The starting design was an antibody Fv set against a largely helical patch of the general stress protein CsbD from Celeribacter, possibly a single domain of it.

Target: MRWSSIEDKWFRFKSKAKQEWGALSDAQLDEIAGDRDRLEREIAATYGKTPDEVRFDVSSWKERVAVA

Starting design: VH: EVQLVESGGGLVQPGGSLRLSCAASGFTFSSYRIHWVRQSPGKGLEWVARIRAATNSIRYADSVKGRFTISADTSKNTAYLQMNSLRAEDTAIYYCSRSDSSIGNYFDYWGQGTLVTVSS VL: DIQMTQSPILLSASVGDRVTITCRASQDIEDDLAWYQQRTNGSPRLLIYSASTLQSGVPSRFSGSRSGTDFTLTISSLQPEDEADYYCQQDYNSLLTFGAGTKVEIK

Folding the sequences together gives this model.
């Protein structure tokens, strides 16, 4: 699945992102609005992870939600 | 045949306003993303804004947030770029293009462009 | 911000030459890269998307490849109609950054 598809349907995918990163608030997910850079920054800040770790996590998640 | 035709460019003073139009034909307008991309000698190609009318998904480049508004009228298969508080650095050829979100933000069709000149 | 650095800025070559143009991303962008051609007085034309997928109607002498953050556009045998500016564009994030361009001239 391309990120552009996730961005277009963020209202649908933000609940799946909440399931994956439960420490992100609903307000944060609304502000992210499907912007991949912003999602990665919020995960990094909230979970104390490096940029490379977060890129890997988001890439993995992107592939899993394509199957679901 | 897919076509995108820009119009509405012209000469405007700094601080002025201008509205660009992108008339689309040959595809399901509301299902594609419509983009504005501008080109200038100083900055090259620069993505400006996009809209997908079916979902009202809108994004802006930081350089234009708060000054430009993208919109669409699906009954006319037309996208618009309302440009307010124009600056000299907004001088460019403005292209309308489209992308299929299932493939990515890759611009498979472009219009011929419309020139916007912001000068005193 | 993701910066896209193209090289060379200017390339001069003869008809029949193999031409390579490079685009380097400032971070990992996966395969999320496109190549465009713009002839004098023309609009940009999509050549390659997803780093290596040839757009419909584009001659097979054009190809794209990736090695890490380095992306290459190759023209296997330069033709007169290939004289143009070439641009890369990333689609990893919502900002859609372009490279500054490479001008290809025919000697």
């Amino acid at each position: 699945m391309r990120w552009s598809s996730i961005e277009d349907k963020w209202f649908r995918f933000k609940s799946k992102a909440k399931q994956e990163w439960g420490a992100l608030s609903d307000a944060q997910l609304d502000e992210i609005a499907g912007d991949r850079d912003r999602l990665e920054r919020e995960i990094a800040a909230t979970y104390g992870k490096t940029p490379d770790e977060v890129r890997f996590d988001v890439s993995s998640w992107k592939e899993r939600v394509a199957v679901a | 045949e897919v076509q995108l035709v820009e119009s509405g460019g012209g000469l405007v003073q700094p601080g002025g306003s201008l509205r660009l139009s992108c008339a689309a034909s040959g595809f399901t307008f509301s299902s594609y993303r419509i983009h504005w991309v501008r080109q200038s000698p100083g900055k090259g190609l620069e993505w400006v804004a996009r809209i997908r009318a079916a979902t009202n998904s809108i994004r802006y480049a930081d350089s234009v947030k708060g000054r430009f508004t993208i919109s669409a009228d699906t009954s006319k298969n037309t996208a618009y770029l309302q440009m307010n508080s124009l600056r000299a650095e907004d001088t460019a050829i403005y292209y309308c293009s489209r992308s299929d979100s299932s493939i990515g933000n890759y611009f498979d069709y472009w219009g011929q462009g419309t020139l916007v000149t912001v000068s005193s | 911000d993701i910066q896209m650095t193209q090289s060379p800025i200017l390339l001069s070559a003869s008809v029949g030459d193999r031409v390579t143009i490079t685009c380097r991303a400032s971070q990992d962008i996966e395969d999320d890269l496109a190549w465009y051609q713009q002839r004098t007085n023309g609009s940009p034309r999509l050549l390659i998307y997803s780093a290596s997928t040839l757009q419909s109607g584009v001659p097979s002498r054009f190809s794209g490849s990736r090695s890490g953050t380095d992306f290459t556009l190759t023209i296997s045998s330069l033709q007169p109609e290939d004289e143009a500016d070439y641009y890369c564009q990333q689609d990893y994030n919502s900002l859609l950054t372009f490279g500054a361009g490479t001008k290809v001239e025919i000697k």

Binder residues carry H: or L: for the heavy or light chain, and unprefixed residues belong to the target. Numbering runs sequentially along each chain rather than following an antibody scheme. All structures and outcomes here were computed, not measured.

The heavy chain faced the target's N-terminal helix, where H:Arg33, H:Arg50, H:Arg52 and H:Arg59 formed salt bridges with the acidic pair Glu7 and Asp8. CDR-H3 ran past Arg2, Ser4 and Ser5. On the light chain, L:Asp32 paired with Arg2 and L:Glu30 with Arg36 and Lys62, while L:Tyr92 and L:Asn93 lay against the helix bearing Arg36, Asp37 and Glu40.

## Round 1

With H:R33K and L:S94A, the modelled interaction got much weaker. H:Arg33 in CDR-H1 had bridged both Glu7 and Asp8 and hydrogen-bonded to the Ser4 backbone, whereas L:Ser94 in CDR-L3 only grazed Glu7 and Asp35. Lysine keeps the charge but lacks the broad guanidinium group that can serve several partners at once. That is a plausible cause, though the edits came together and the variant could not be placed reliably.

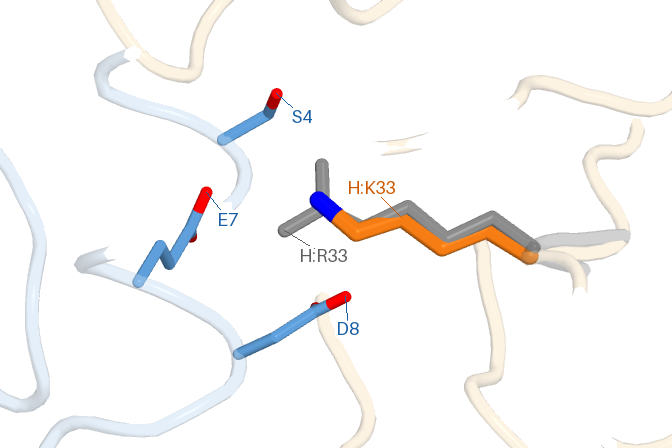
H:R33K near Ser4, Glu7 and Asp8, with the variant laid onto the earlier pose; the old side chain is gray, the new one orange and target residues blue. Throughout, dashed lines are the polar contacts of just the one model drawn; the text goes by what most predictions agree on, which may be fewer bonds.

## Round 2

H:S57T plus H:I103L was predicted to impair binding. H:Ser57 in CDR-H2 had brushed Asp8, and H:Ile103 in CDR-H3 had bonded to Arg2 through its backbone. Both swaps were conservative, yet no dependable pose emerged, and the old contacts do not explain why.

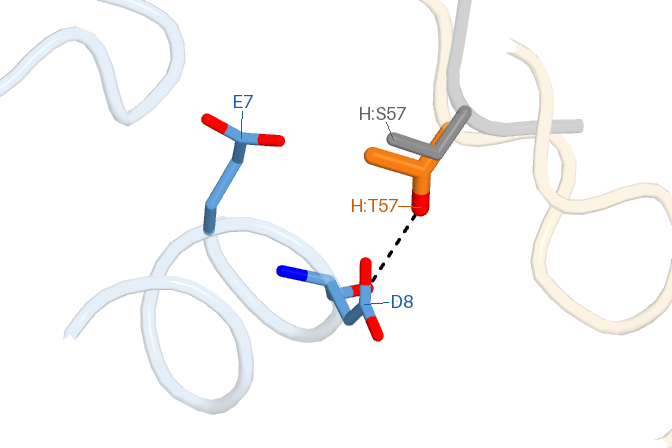
H:S57T with the target's Glu7 and Asp8.

## Round 3

The single edit H:R59Y scored below the current lead. From CDR-H2, the arginine had made a salt bridge with Glu7 and a hydrogen bond to the backbone of Ala33 in a target loop. The variant's placement was uncertain, but a neutral, rigid ring is probably a poor stand-in for a side chain linking those two sites.

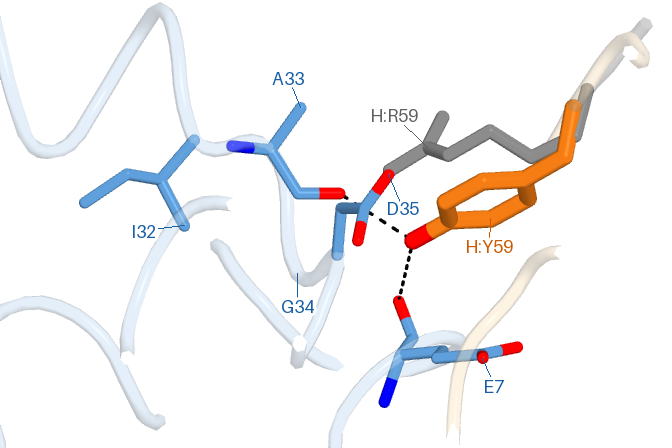
H:R59Y beside Glu7 and the stretch from Ile32 to Asp35.

## Round 4

For H:N105H with L:S94G, the predicted effect was negative. H:Asn105 in CDR-H3 had only skimmed Ser4, and L:Ser94 was similarly peripheral. Histidine adds bulk and glycine adds flexibility, so either might have altered a loop, but without a trustworthy pose the cause stayed open.

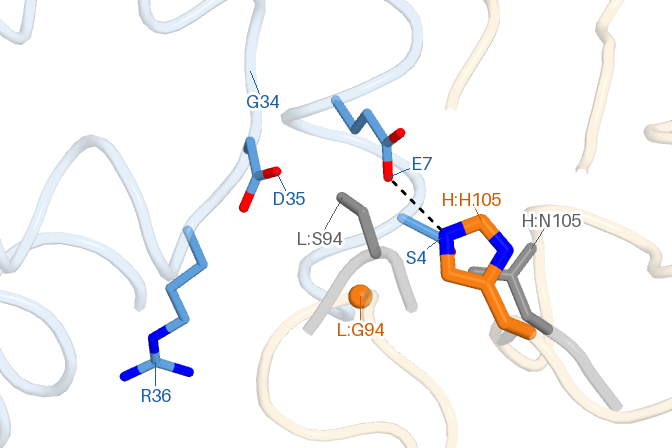
H:N105H and L:S94G with Ser4, Glu7, Gly34, Asp35 and Arg36.

## Round 5

A variant carrying H:I103L and H:N105Q was predicted to bind worse. The longer H:Gln105 rested against Ser4, and L:Ser50 gained a hydrogen bond to Arg2. However, H:Leu103 lost the backbone bond to Arg2, H:Ser101 lost its backbone bond and packing with Ser4, and H:Arg33 no longer bridged Glu7. The new contacts seem to have come at the expense of more useful ones.

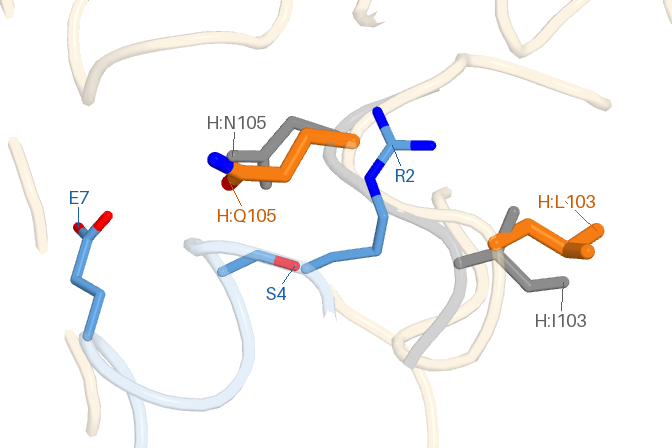
H:N105Q and H:I103L near Arg2, Ser4 and Glu7.

## Round 6

Two CDR-L1 edits, L:Q27D and L:D32Q, weakened the modelled interaction. L:Asp27 kept the packing against Arg55 and added a salt bridge. Neutral L:Gln32 gave up the salt bridge to Arg2, although L:Asp31 picked one up, and L:Ser50 and L:Ser94 gained hydrogen bonds to Arg2 and Asp35. The contacts looked favorable on balance and do not account for the result.

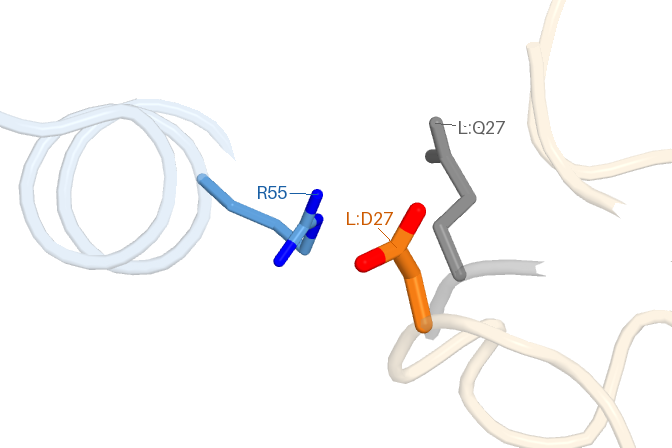
L:Q27D next to the target's Arg55.

## Round 7

Combining H:T55D with L:Y92N had a negative predicted effect. In CDR-L3, L:Tyr92 had lain against Arg36 and Glu40 and hydrogen-bonded to the latter. The smaller asparagine bonded to Arg55 instead, and L:Gln27 stopped packing there. H:Asp55 in CDR-H2 made as little contact as the threonine, but put a negative charge near Asp8. Lost aromatic packing, charge repulsion or both could have been responsible.

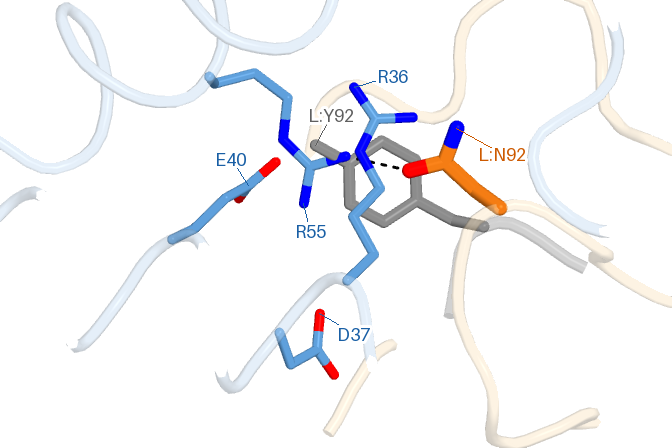
L:Y92N among Arg36, Asp37, Glu40 and Arg55.

## Round 8

H:S101R alone was predicted to impair binding. This CDR-H3 serine had fitted closely against Ser4, bonding through its backbone to Ser4 and Ser5 and also hydrogen-bonding to Asp8. Arginine might seem a natural partner for Asp8, but the complex could not be modelled with confidence. The site may be too tight for it, and Lys9 is a nearby like charge.

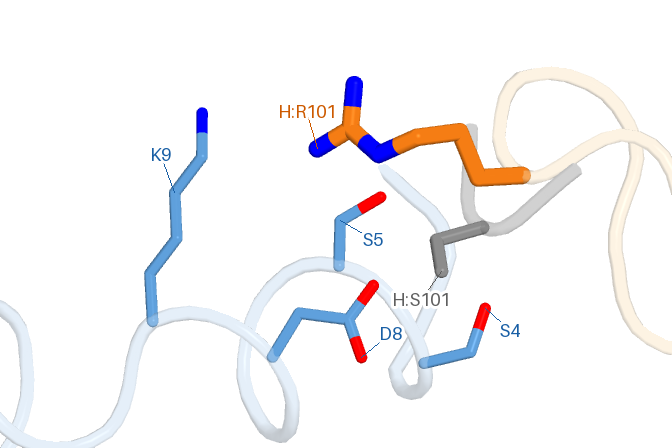
H:S101R with Ser4, Ser5, Asp8 and Lys9.

## Round 9

H:S102E made the modelled interaction much stronger. The serine, in CDR-H3, had made only glancing contact with Arg2 and Ser5. Glutamate hydrogen-bonded to Ser5 and reached Lys9 for a salt bridge, while a backbone bond from H:Ser101 to Ser5 dropped out. Its length and charge apparently let an underused position engage the basic residue just beyond the acidic pair. This variant became the current lead.

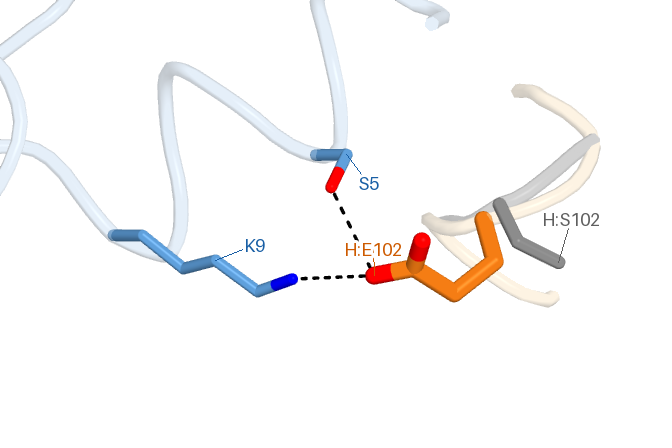
H:S102E with the target's Ser5 and Lys9.

## Round 10

H:I103V scored far below the current lead, which now carried H:Glu102. Isoleucine and valine both made only marginal contact with Arg2. Elsewhere, L:Gln27 lost a hydrogen bond to Arg55 and L:Tyr92 gained packing there. These small shifts hardly explain so large an effect from removing one methyl group.

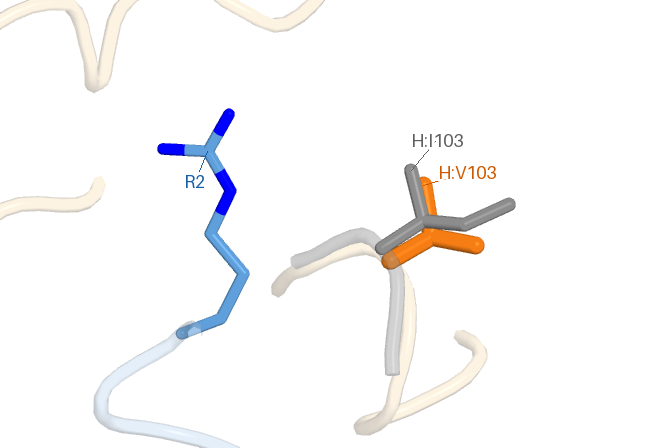
H:I103V beside the target's Arg2.

## Round 11

Together, H:R33Y and H:I103A were predicted to bind much worse. H:Tyr33 packed against Asp8 and hydrogen-bonded to it, but the arginine's two salt bridges and its hold on Ser4 were gone. H:Thr55 and H:Ser57 gained hydrogen bonds to Asp8 as H:Ser101 lost its own, and H:Ala103 stayed marginal to Arg2. Neutral bonds may not have replaced the charge pairing, though trimming H:Ile103 had already been costly by itself.

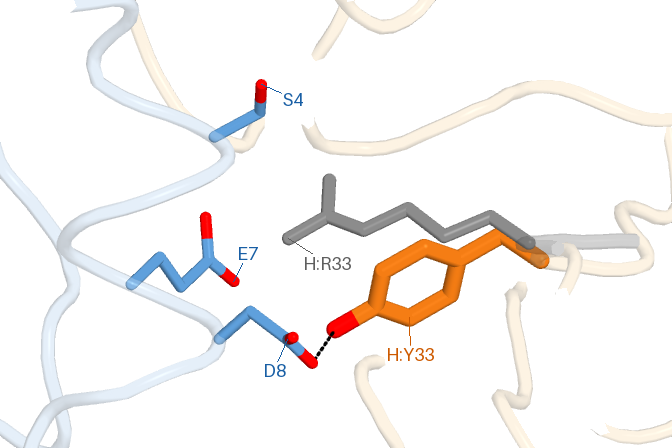
H:R33Y with Ser4, Glu7 and Asp8.

## Round 12

The predicted effect of H:R59K with H:G104P was strongly negative, and no reliable pose was found. Lysine retained the charge but may not have spanned Glu7 and Ala33 as arginine did. H:Gly104 had sat lightly by Arg2 and Ser4, and proline would restrict the CDR-H3 backbone there. The two effects could not be separated.

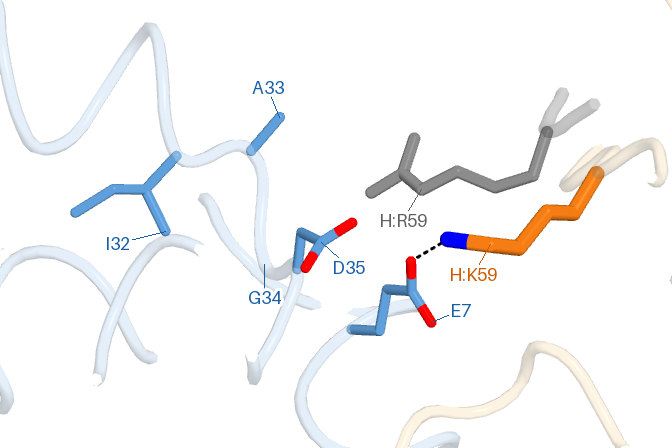
H:R59K near Glu7 and residues Ile32 to Asp35.

## Round 13

Pairing H:R59M with H:S101R greatly weakened the modelled interaction. Methionine cannot form the salt bridge to Glu7, and arginine again replaced the small serine that held Ser4, Ser5 and Asp8. The binding geometry was unresolved, but the outcome agreed with the earlier single edits at both positions.

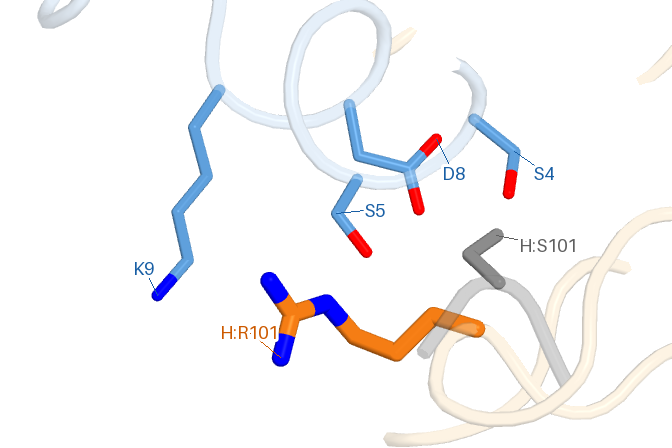
H:S101R alongside Ser4, Ser5, Asp8 and Lys9.

## Round 14

The CDR-H2 edits H:R52N and H:T55I were predicted to improve binding. H:Asn52 exchanged a salt bridge with Asp8 for a hydrogen bond, and H:Ile55 packed against Asp8 where threonine had made no lasting contact. Since H:Arg33 already paired with Asp8, a close fit may have been worth more than a second positive charge. Neither edit was tested alone, and both joined H:S102E in the current lead.

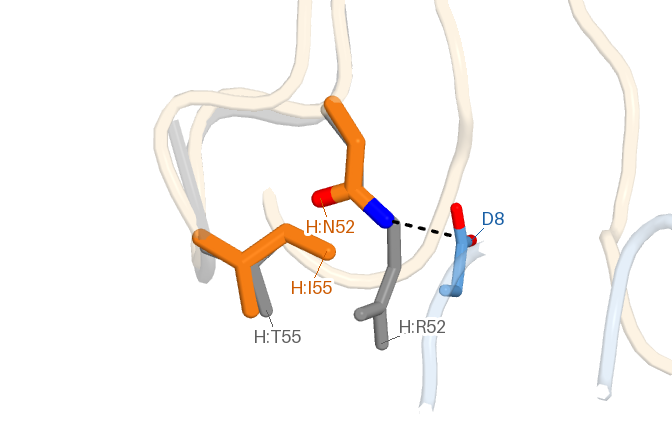
H:R52N and H:T55I around the target's Asp8.

## Round 15

Tried on the updated lead, H:I103V was predicted to bind far worse. Valine gained a backbone bond to Arg2, H:Ser57 engaged Asp8, and H:Arg33 added a hydrogen bond to Ser4. But H:Arg33 lost its salt bridge with Glu7, and H:Ser101 lost its backbone bond and packing with Ser4. Those same losses had appeared in round 5, hinting that isoleucine helps position CDR-H3, although round 10 did not show them.

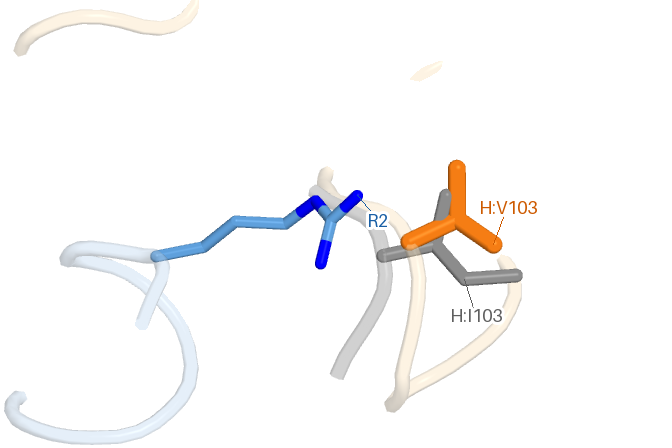
H:I103V with the target's Arg2.

## What the predictions favor

The best design came from round 14 and carried H:R52N, H:T55I and H:S102E. It was predicted to bind far better than the start, with a confidently modelled interface.

Final design: VH: EVQLVESGGGLVQPGGSLRLSCAASGFTFSSYRIHWVRQSPGKGLEWVARINAAINSIRYADSVKGRFTISADTSKNTAYLQMNSLRAEDTAIYYCSRSDSEIGNYFDYWGQGTLVTVSS VL: DIQMTQSPILLSASVGDRVTITCRASQDIEDDLAWYQQRTNGSPRLLIYSASTLQSGVPSRFSGSRSGTDFTLTISSLQPEDEADYYCQQDYNSLLTFGAGTKVEIK

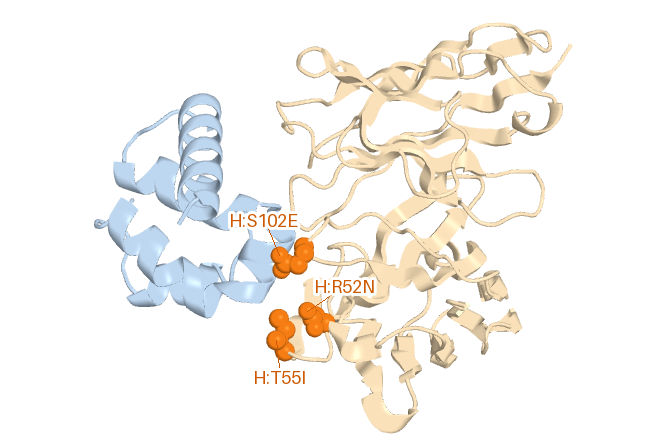
The final complex, with the target pale blue, the binder pale orange and the side chains that differ from the start as orange spheres.

The predictions favor a binder that matches the charges along the target's first helix. Glu7 was held by H:Arg33, H:Arg50 and H:Arg59, and every variant replacing H:Arg33 or H:Arg59 fared worse, though mostly alongside other edits. Asp8 was well served by H:Arg33 together with a neutral hydrogen-bonding residue at H:52 and a hydrophobic one at H:55. In CDR-H3, the preference was for a small serine at H:101, a glutamate at H:102 to reach Lys9, and isoleucine at H:103 despite its scant direct contact.

The light chain's contribution is less well tested. The best design kept acidic L:Glu30 against Arg36 and Lys62, acidic L:Asp32 against Arg2, aromatic L:Tyr92 over Arg36 and Glu40, and polar L:Gln27 and L:Asn93 at Arg55 and Asp37.

The predictions argue against putting arginine at H:101, shortening H:Ile103, or assuming that lysine can stand in for the arginines around Glu7. They also caution against judging an edit by its new contacts alone, since several variants gained bonds and still had weaker modelled interactions.